# Tuning an antibody against a Bacillota carrier domain

The target is a carrier domain-containing protein from Bacillota.

Target sequence: MTEEQAFKIIEETIYQITGIKTLTYDTNFVADLALNSLDVANLVCAFEERFQTEIPLKDVWQLNQVKDVVEYLTKDGGKKLL

Starting antibody Fv, with each chain numbered sequentially: VH: EVQLQESGPSLVKPSQTLSLTCSVTGDSVENLAVSWIRKFPGNKLEYMGYIGPNGSTNYHPSLKSRISITRDTSKNQHYLQLSSVTTEDTATYYCANEIRNYWGEGTLVTVSA VL: DIVLTQSPATLSVTPGDSVSLSCRASQSISIAVHWYQQKSHESPRLLIKYGFITASGIPSRFSGSGSGTDFTLSINSVETEDFGMYFCQQAYDEPRTFGGGTKLEIK

Structure prediction before any mutation:
């Protein structure tokens, strides 16, 4: 998966859950998007559905910005999820 | 419809290797993570490990020295191997993709001399 | 390992009662709890993900609440098909672990 493909997936998922359309790689999920725990749960569920696997929530809390998620999905072949 | 089914021996002797197969229909093993979960006598559940759609594995640390989870994409099957079994490994074994709510029927394996 | 303690061990009720099942974690796991049902001679079935999210196909009488260390599965107006075992599972850190279960039985 390329970085552009990963960014597109994140953008689509965020829009489906929150209605927010404008993201950059530097967008902060808490500071910029004000996501609550339910929003986070829904986003994790949407990613698990898309990638057919489970994500330890501890890993999710380490992903503060969009670029962190892009790196998580793409580093060393994104093999934890793909 | 995705279906999972466990198969393998129901009786294994101590010190042997327990080998189970999970047959998958309705989707490719390349698209589906599979977890192995066992239920001990007394209704205790243990998460043993999983293999992801890309073939990566994650094992419970207490089992890591004895467990292997693999797959054969041409047969659309997953496999569990647990070496050096004891009577404490007697359990019902499930293969599952729990986030999609896909579970095999479970297979009871008894470890007895 | 993160230990999950379920209480009560057994809950005896009449159909139509509303009940709450408890799961307590040995450390904070945020919202990372799943709930499963297992009836006699059946495989487990996922009810609730991440404390709140009802799994596909699960009746609305099932709901989850809580965060941190204390979590609750609620069943509004228990039906006869609801009797069986209920397990919580934490999905916060590896290894994922299960609670000891609560048996829901007819009074």
């Amino acid at each position: 998966m390329t970085e552009e493909q990963a960014f597109k997936i994140i953008e689509e998922t965020i829009y489906q859950i929150t209605g927010i359309k404008t993201l950059t790689y530097d967008t902060n999920f808490v500071a910029d998007l004000a996501l609550n725990s339910l929003d986070v749960a829904n986003l994790v569920c949407a990613f698990e559905e898309r990638f057919q696997t489970e994500i330890p929530l501890k890993d999710v809390w380490q992903l503060n910005q969009v670029k962190d998620v892009v790196e998580y999905l793409t580093k060393d072949g994104g093999k934890k999820l793909l | 419809e995705v279906q999972l089914q466990e198969s393998g021996p129901s009786l294994v002797k101590p010190s042997q290797t327990l080998s189970l197969t999970c047959s998958v229909t309705g989707d490719s093993v390349e698209n589906l993570a599979v977890s192995w979960i066992r239920k001990f006598p007394g209704n205790k559940l243990e998460y043993m490990g999983y293999i992801g759609p890309n073939g990566s594995t994650n094992y419970h640390p207490s089992l890591k020295s004895r467990i292997s989870i693999t797959r054969d994409t041409s047969k659309n099957q997953h496999y569990l191997q647990l070496s050096s079994v004891t009577t404490e490994d007697t359990a019902t074994y499930y293969c599952a993709n729990e986030i999609r709510n896909y579970w095999g029927e479970g297979t009871l394996v008894t470890v007895s001399a | 390992d993160i230990v999950l303690t379920q209480s009560p061990a057994t809950l005896s009720v009449t159909p139509g009662d509303s009940v709450s099942l408890s799961c307590r974690a040995s450390q904070s796991i945020s919202i990372a709890v799943h709930w499963y049902q297992q009836k006699s001679h059946e495989s487990p079935r996922l009810l609730i993900k991440y404390g709140f999210i009802t799994a596909s196909g699960i009746p609305s009488r099932f709901s989850g609440s809580g965060s941190g260390t204390d979590f609750t599965l609620s069943i509004n107006s228990v039906e006869t098909e609801d009797f069986g075992m209920y397990f919580c599972q934490q999905a916060y850190d590896e290894p994922r672990t299960f609670g000891g279960g609560t048996k829901l039985e007819i009074k």

All structures and changes in binding here come from computation, not experiment.

## Mutant 1

We begin with VL K49R and A91E. In the starting design, our first reference, framework residue VL K49 rests against target C45, and VL A91 in CDR-L3 shares a backbone hydrogen bond with target L57.

The mutant is predicted to bind more weakly. Its pose is uncertain, but a glutamate so close to the target's backbone may be crowded and poorly solvated.

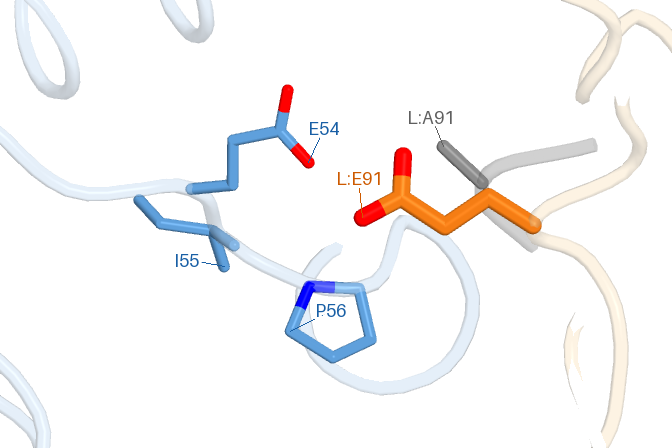
VL A91E laid onto the reference pose near target E54, I55 and P56, with the old side chain gray, the new one orange and the target blue. These views use one predicted model apiece and draw its polar contacts as dashes; the text goes by what most predictions agree on, which may be fewer bonds.

## Mutant 2

Next come VL F52Y and R96I. VL F52 grazes target L38, while VL R96 forms a salt bridge with target E54.

This pair ranks lower and yields no reliable structure. Isoleucine cannot pair with a carboxylate, so losing the salt bridge is a plausible cause.

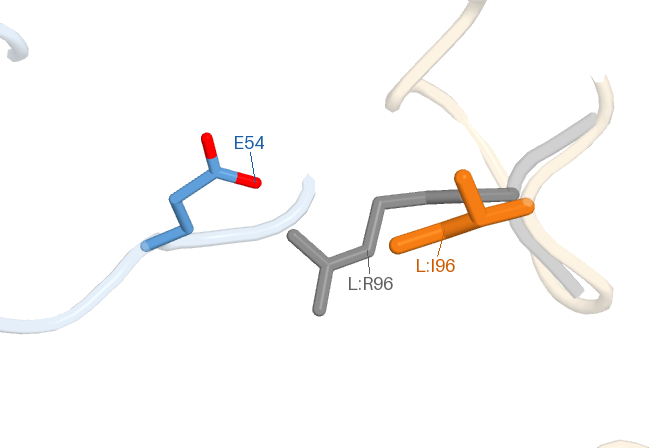
VL R96I laid onto the reference pose beside target E54.

## Mutant 3

VH A33L alters a residue that brushes target Q52 and T53. VL Y50H replaces a CDR-L2 tyrosine that lies across target A41, V44, C45 and E48, hydrogen bonding to E48 and the I55 backbone.

The result is expected to be a weaker binder, with an unsettled pose. Histidine probably cannot match tyrosine's coverage of the helix or the reach of its hydroxyl.

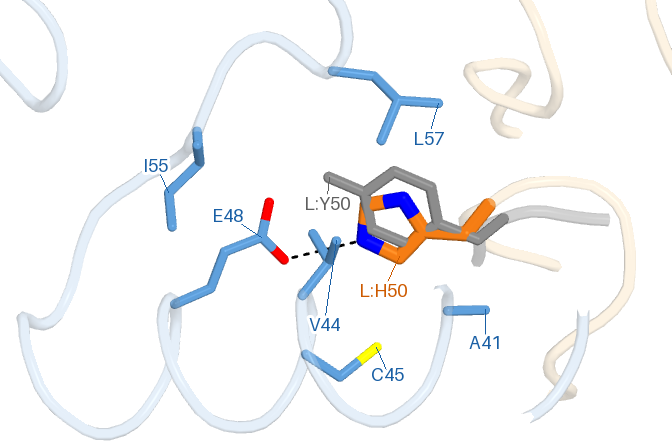
VL Y50H among target A41, V44, C45, E48 and I55.

## Mutant 4

Here the mutations are VH N58Y and VL I53V. VH N58 has no lasting contact with the target, and VL I53 sits on target A41 and C45.

Predicted binding is much tighter, and this becomes the reference. The valine keeps those contacts and adds target N42, while the tyrosine only skims target K80. Elsewhere, VH Y50 gains a hydrogen bond to target T53, VH A33 meets target Q52, and VH I99 reaches target E49, though VH R100 loses its hydrogen bond to target Q52. The antibody may be seating itself better, but neither mutation can be credited alone.

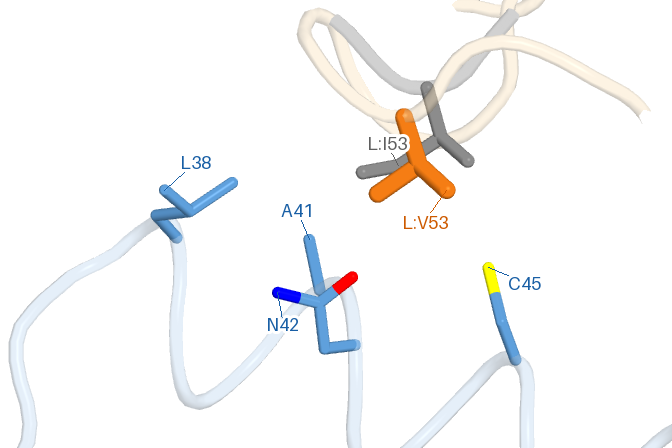
VL I53V with target L38, A41, N42 and C45.

## Mutant 5

This mutant combines VH P53T and Y58E with VL E94L and R96Y. VH P53 touches target Q52, and VH Y58 skims target K80. VL E94 leans on target P56, and VL R96 pairs with target E54.

It ranks far lower, and no dependable pose emerges. Removing the arginine's charge is again a suspect, as is freeing a loop that proline had stiffened.

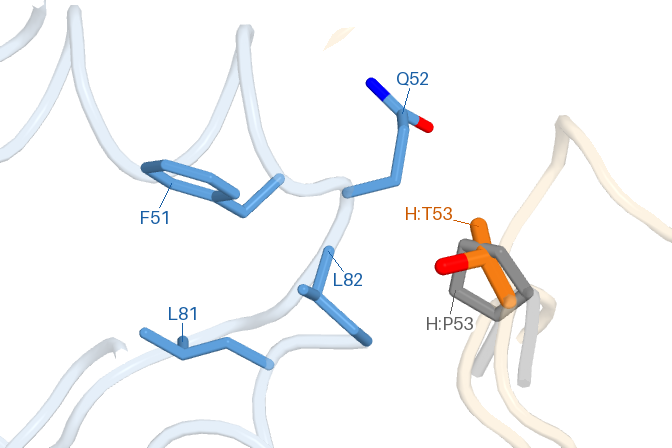
VH P53T laid onto the reference pose near target F51, Q52, L81 and L82.

## Mutant 6

VH Y50F removes a hydroxyl from the tyrosine that hydrogen bonds to target T53. VL K49H replaces a lysine that contacts target C45 and, in this reference, forms a salt bridge with target E48.

The combination is computed to be strongly unfavorable. The pose is unclear, but phenylalanine lacks the hydrogen-bonding group and histidine is short and mostly uncharged, so both polar links are probably lost.

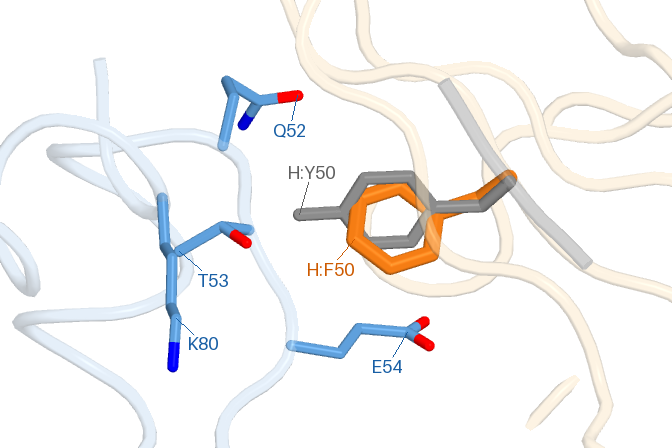
VH Y50F laid onto the reference pose near target Q52, T53 and E54.

## Mutant 7

All the mutations here fall in VH: A33G, P53L, Y58L and N97H. VH A33 and P53 nestle against target Q52, VH N97 hydrogen bonds to it, and VH Y58 lies at the edge of target K80.

A much weaker binder is expected, and the complex cannot be modelled with confidence. Reshaping several walls of the niche around target Q52 may well spoil its fit.

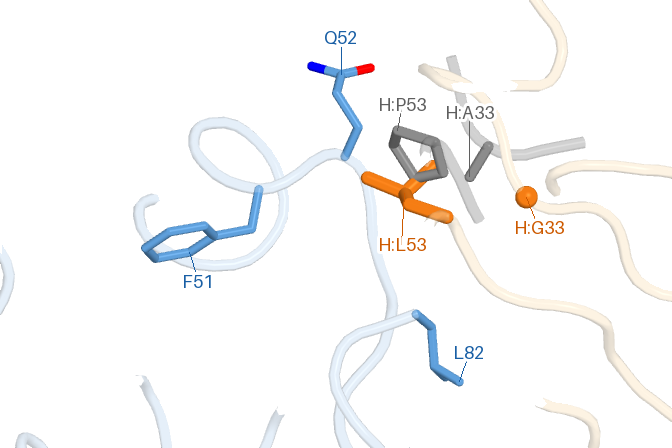
VH P53L and A33G near target F51, Q52 and L82.

## Mutant 8

Now VH E98G is paired with VL Y92R. VH E98 sits near the like charge of target E54. VL Y92 lies against target L57 and K58, hydrogen bonding to both through its backbone.

This is predicted to be highly deleterious, with no trustworthy pose. Any relief from removing the acid could be outweighed by a floppier CDR-H3, or by an arginine in place of the aromatic ring beside target K58.

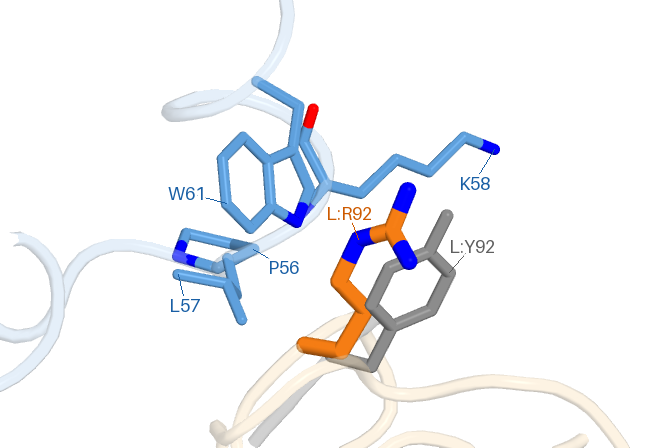
VL Y92R laid onto the reference pose near target P56, L57, K58 and W61.

## Mutant 9

VH P53L and S56W join VL A32D and A91I. The VH residues touch target Q52 and, faintly, K79, respectively. VL A32 contacts target L57, and VL A91 bonds to that leucine's backbone.

The mutant ranks far below the reference, and its placement is uncertain. Every new side chain is larger, so crowding is likely, and the aspartate brings charge to a hydrophobic contact.

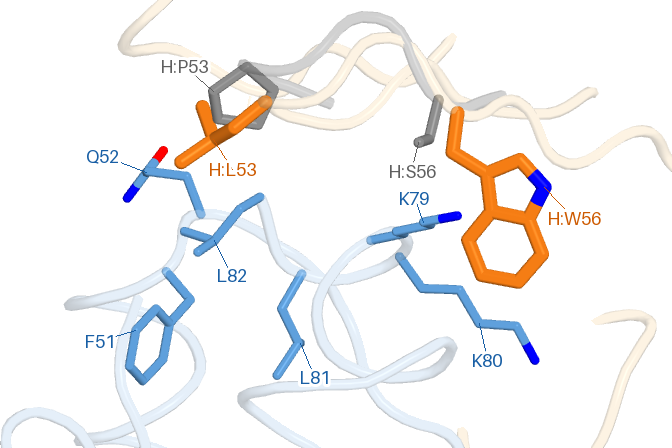
VH P53L and S56W laid onto the reference pose near target Q52, K79, K80 and L82.

## Mutant 10

The mutations are VH V34W and E98M. VH V34 makes no steady contact with the target, and VH E98 still neighbors target E54.

The pair is predicted to be beneficial and is carried forward. Methionine settles against target E54, plausibly swapping repulsion for packing while keeping a side chain, which the glycine in mutant 8 did not. The tryptophan stays off the target, though it could act indirectly. Target Q52 gains contact with VH L32 and loses it with VH R100.

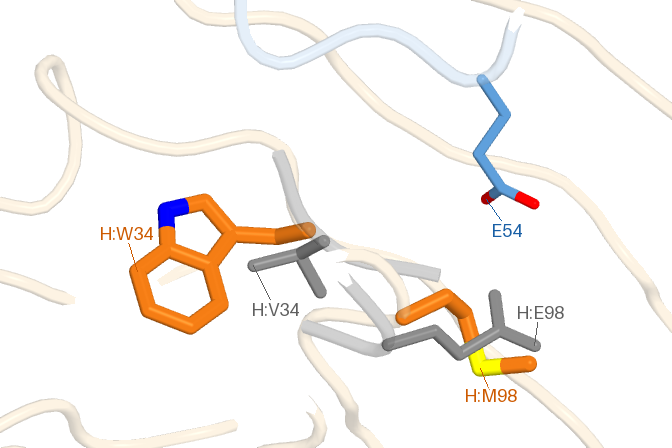
VH E98M and V34W, shown with target E54.

## Mutant 11

VH R100H replaces the arginine that forms a salt bridge with target E49. VL I31Y replaces an isoleucine resting on target A41.

The predicted effect is neutral, so the reference stays. Histidine still touches target E49 and hydrogen bonds to target Q52, but the salt bridge is gone. Tyrosine reaches target S37, L57 and W61 instead of A41, and VH I99 slips off target E54. Gains and losses may simply cancel.

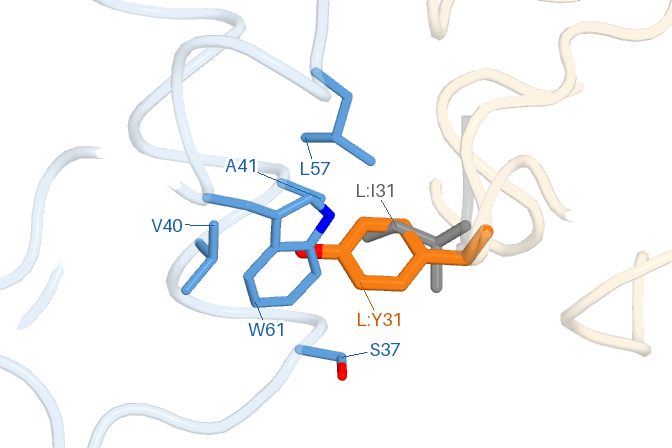
VL I31Y among target S37, A41, L57 and W61.

## Mutant 12

VL V53I restores the original isoleucine where valine now lightly touches target L38, A41 and N42. VL Y92G removes the ring lying against target L57 and K58.

This mutant is predicted to bind more weakly. Isoleucine contacts target A41 and N42. Glycine preserves the backbone hydrogen bonds but loses the packing, which suggests that the side chain matters too.

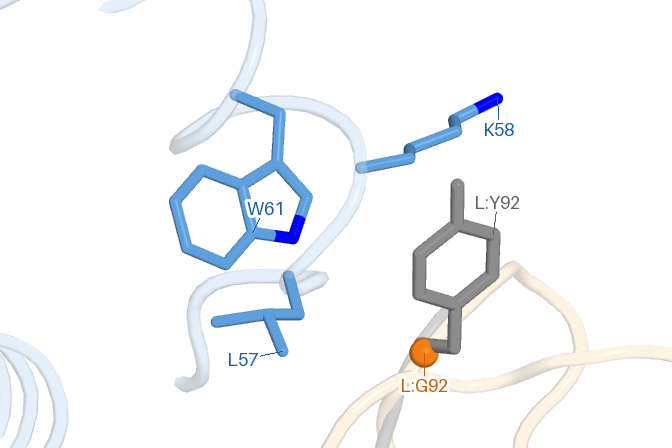
VL Y92G beside target L57, K58 and W61.

## Mutant 13

VL Y92V revisits the tyrosine on target L57 and K58. It comes with VH N54F, at an asparagine that hydrogen bonds to the backbone of target K79.

Together they are computed to be unfavorable. Phenylalanine trades that bond for contact with target L82, and VL Y50 regains a bond to the target I55 backbone. Valine keeps its backbone bonds and touches target L57, but seems too short to cover K58.

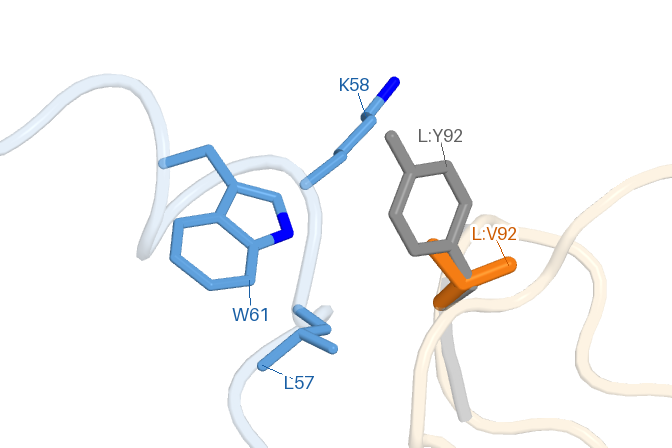
VL Y92V beside target L57, K58 and W61.

## Mutant 14

VH R100W and VL A32K change the partners of target E49 and L57, respectively.

Binding is expected to be far weaker, and no convincing pose is found. Since mutant 11 gives up the same salt bridge without a net cost, likelier explanations are tryptophan's bulk or a long, charged lysine forced against the leucine.

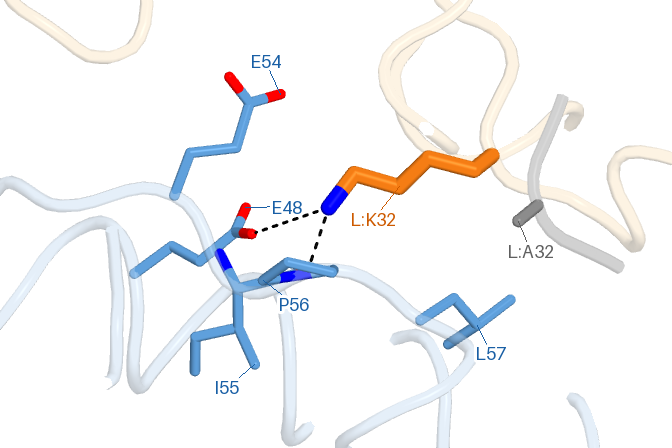
VL A32K near target E48, E54, I55, P56 and L57.

## Mutant 15

VH S56N accompanies VL S30T, Y50A and Y92I. VH S56 hydrogen bonds to the target K80 backbone, and VL S30 to target W61. VL Y50 covers the target helix from A41 to E48, and VL Y92 covers target L57 and K58.

The design ranks much lower, without a well-defined pose. Removing both tyrosines probably strips away too much contact surface.

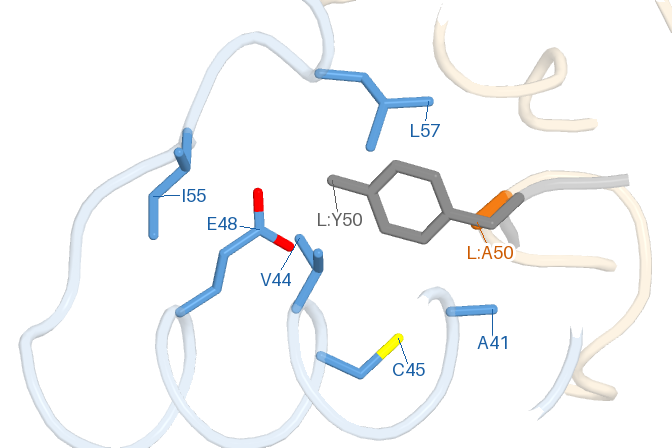
VL Y50A laid onto the reference pose near target A41, V44, C45 and E48.

## Mutant 16

Here VH G52N and N54A come with VL S30D and E94R. VH G52 has no steady target contact, and VH N54 bonds to the target K79 backbone. VL S30 hydrogen bonds to target W61, and VL E94 touches target P56.

This mutant is expected to be a stronger binder and becomes the reference. Arginine hydrogen bonds to the backbones of target E54 and L82 and lies against P56 and L82. VH Y50 gains bonds to the same backbones. The aspartate contacts target L57 and W61, and the new asparagine brushes target Q52, L81 and L82.

In exchange, the alanine loses the bond to target K79, VH I99 leaves target E54, and VL I31 leaves target A41. A positive donor plausibly suits these backbone oxygens better than glutamate does, although no mutant isolates it.

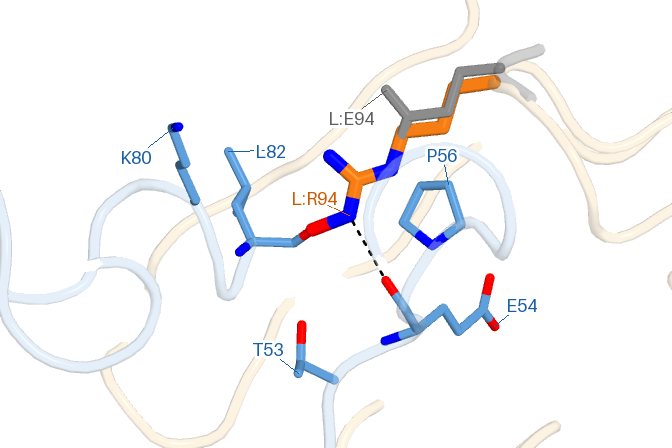
VL E94R with target T53, E54, P56, K80 and L82.

## What the predictions favor

Mutant 16 is the best design overall, ranking far above the start with a confidently modelled interface. It carries VH V34W, G52N, N54A, N58Y and E98M, plus VL S30D, I53V and E94R.

Final sequences: VH: EVQLQESGPSLVKPSQTLSLTCSVTGDSVENLAWSWIRKFPGNKLEYMGYINPAGSTYYHPSLKSRISITRDTSKNQHYLQLSSVTTEDTATYYCANMIRNYWGEGTLVTVSA VL: DIVLTQSPATLSVTPGDSVSLSCRASQSIDIAVHWYQQKSHESPRLLIKYGFVTASGIPSRFSGSGSGTDFTLSINSVETEDFGMYFCQQAYDRPRTFGGGTKLEIK

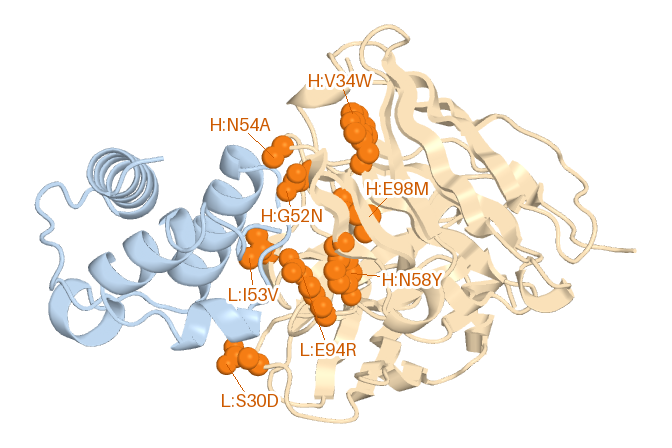
The final complex, with the target pale blue, the antibody pale orange and side chains that differ from the start as orange spheres.

Mutations always come in groups, so preferences at single positions are inferences. The predictions favor tyrosine at VL 50, covering the target helix and bonding to target E48, and at VL 92, covering target L57 and K58. Small residues at VL 32 and 91 appear to let CDR-L3 meet the target backbone.

Around target Q52, they favor the close fit of VH A33, P53, N97 and I99, with VH Y50 offering its hydroxyl to the adjoining loop. Near target E48 and E54, positive or neutral side chains look best: VL K49, R94 and R96, and VH M98. Acid has a place opposite target K58, where VL D93 forms a salt bridge, while the bridge from VH R100 to target E49 seems negotiable.

Designs fare worse in these predictions when they lose the key tyrosines or VL R96, remodel the niche around target Q52, or push bulk or charge into VL 32 and 91.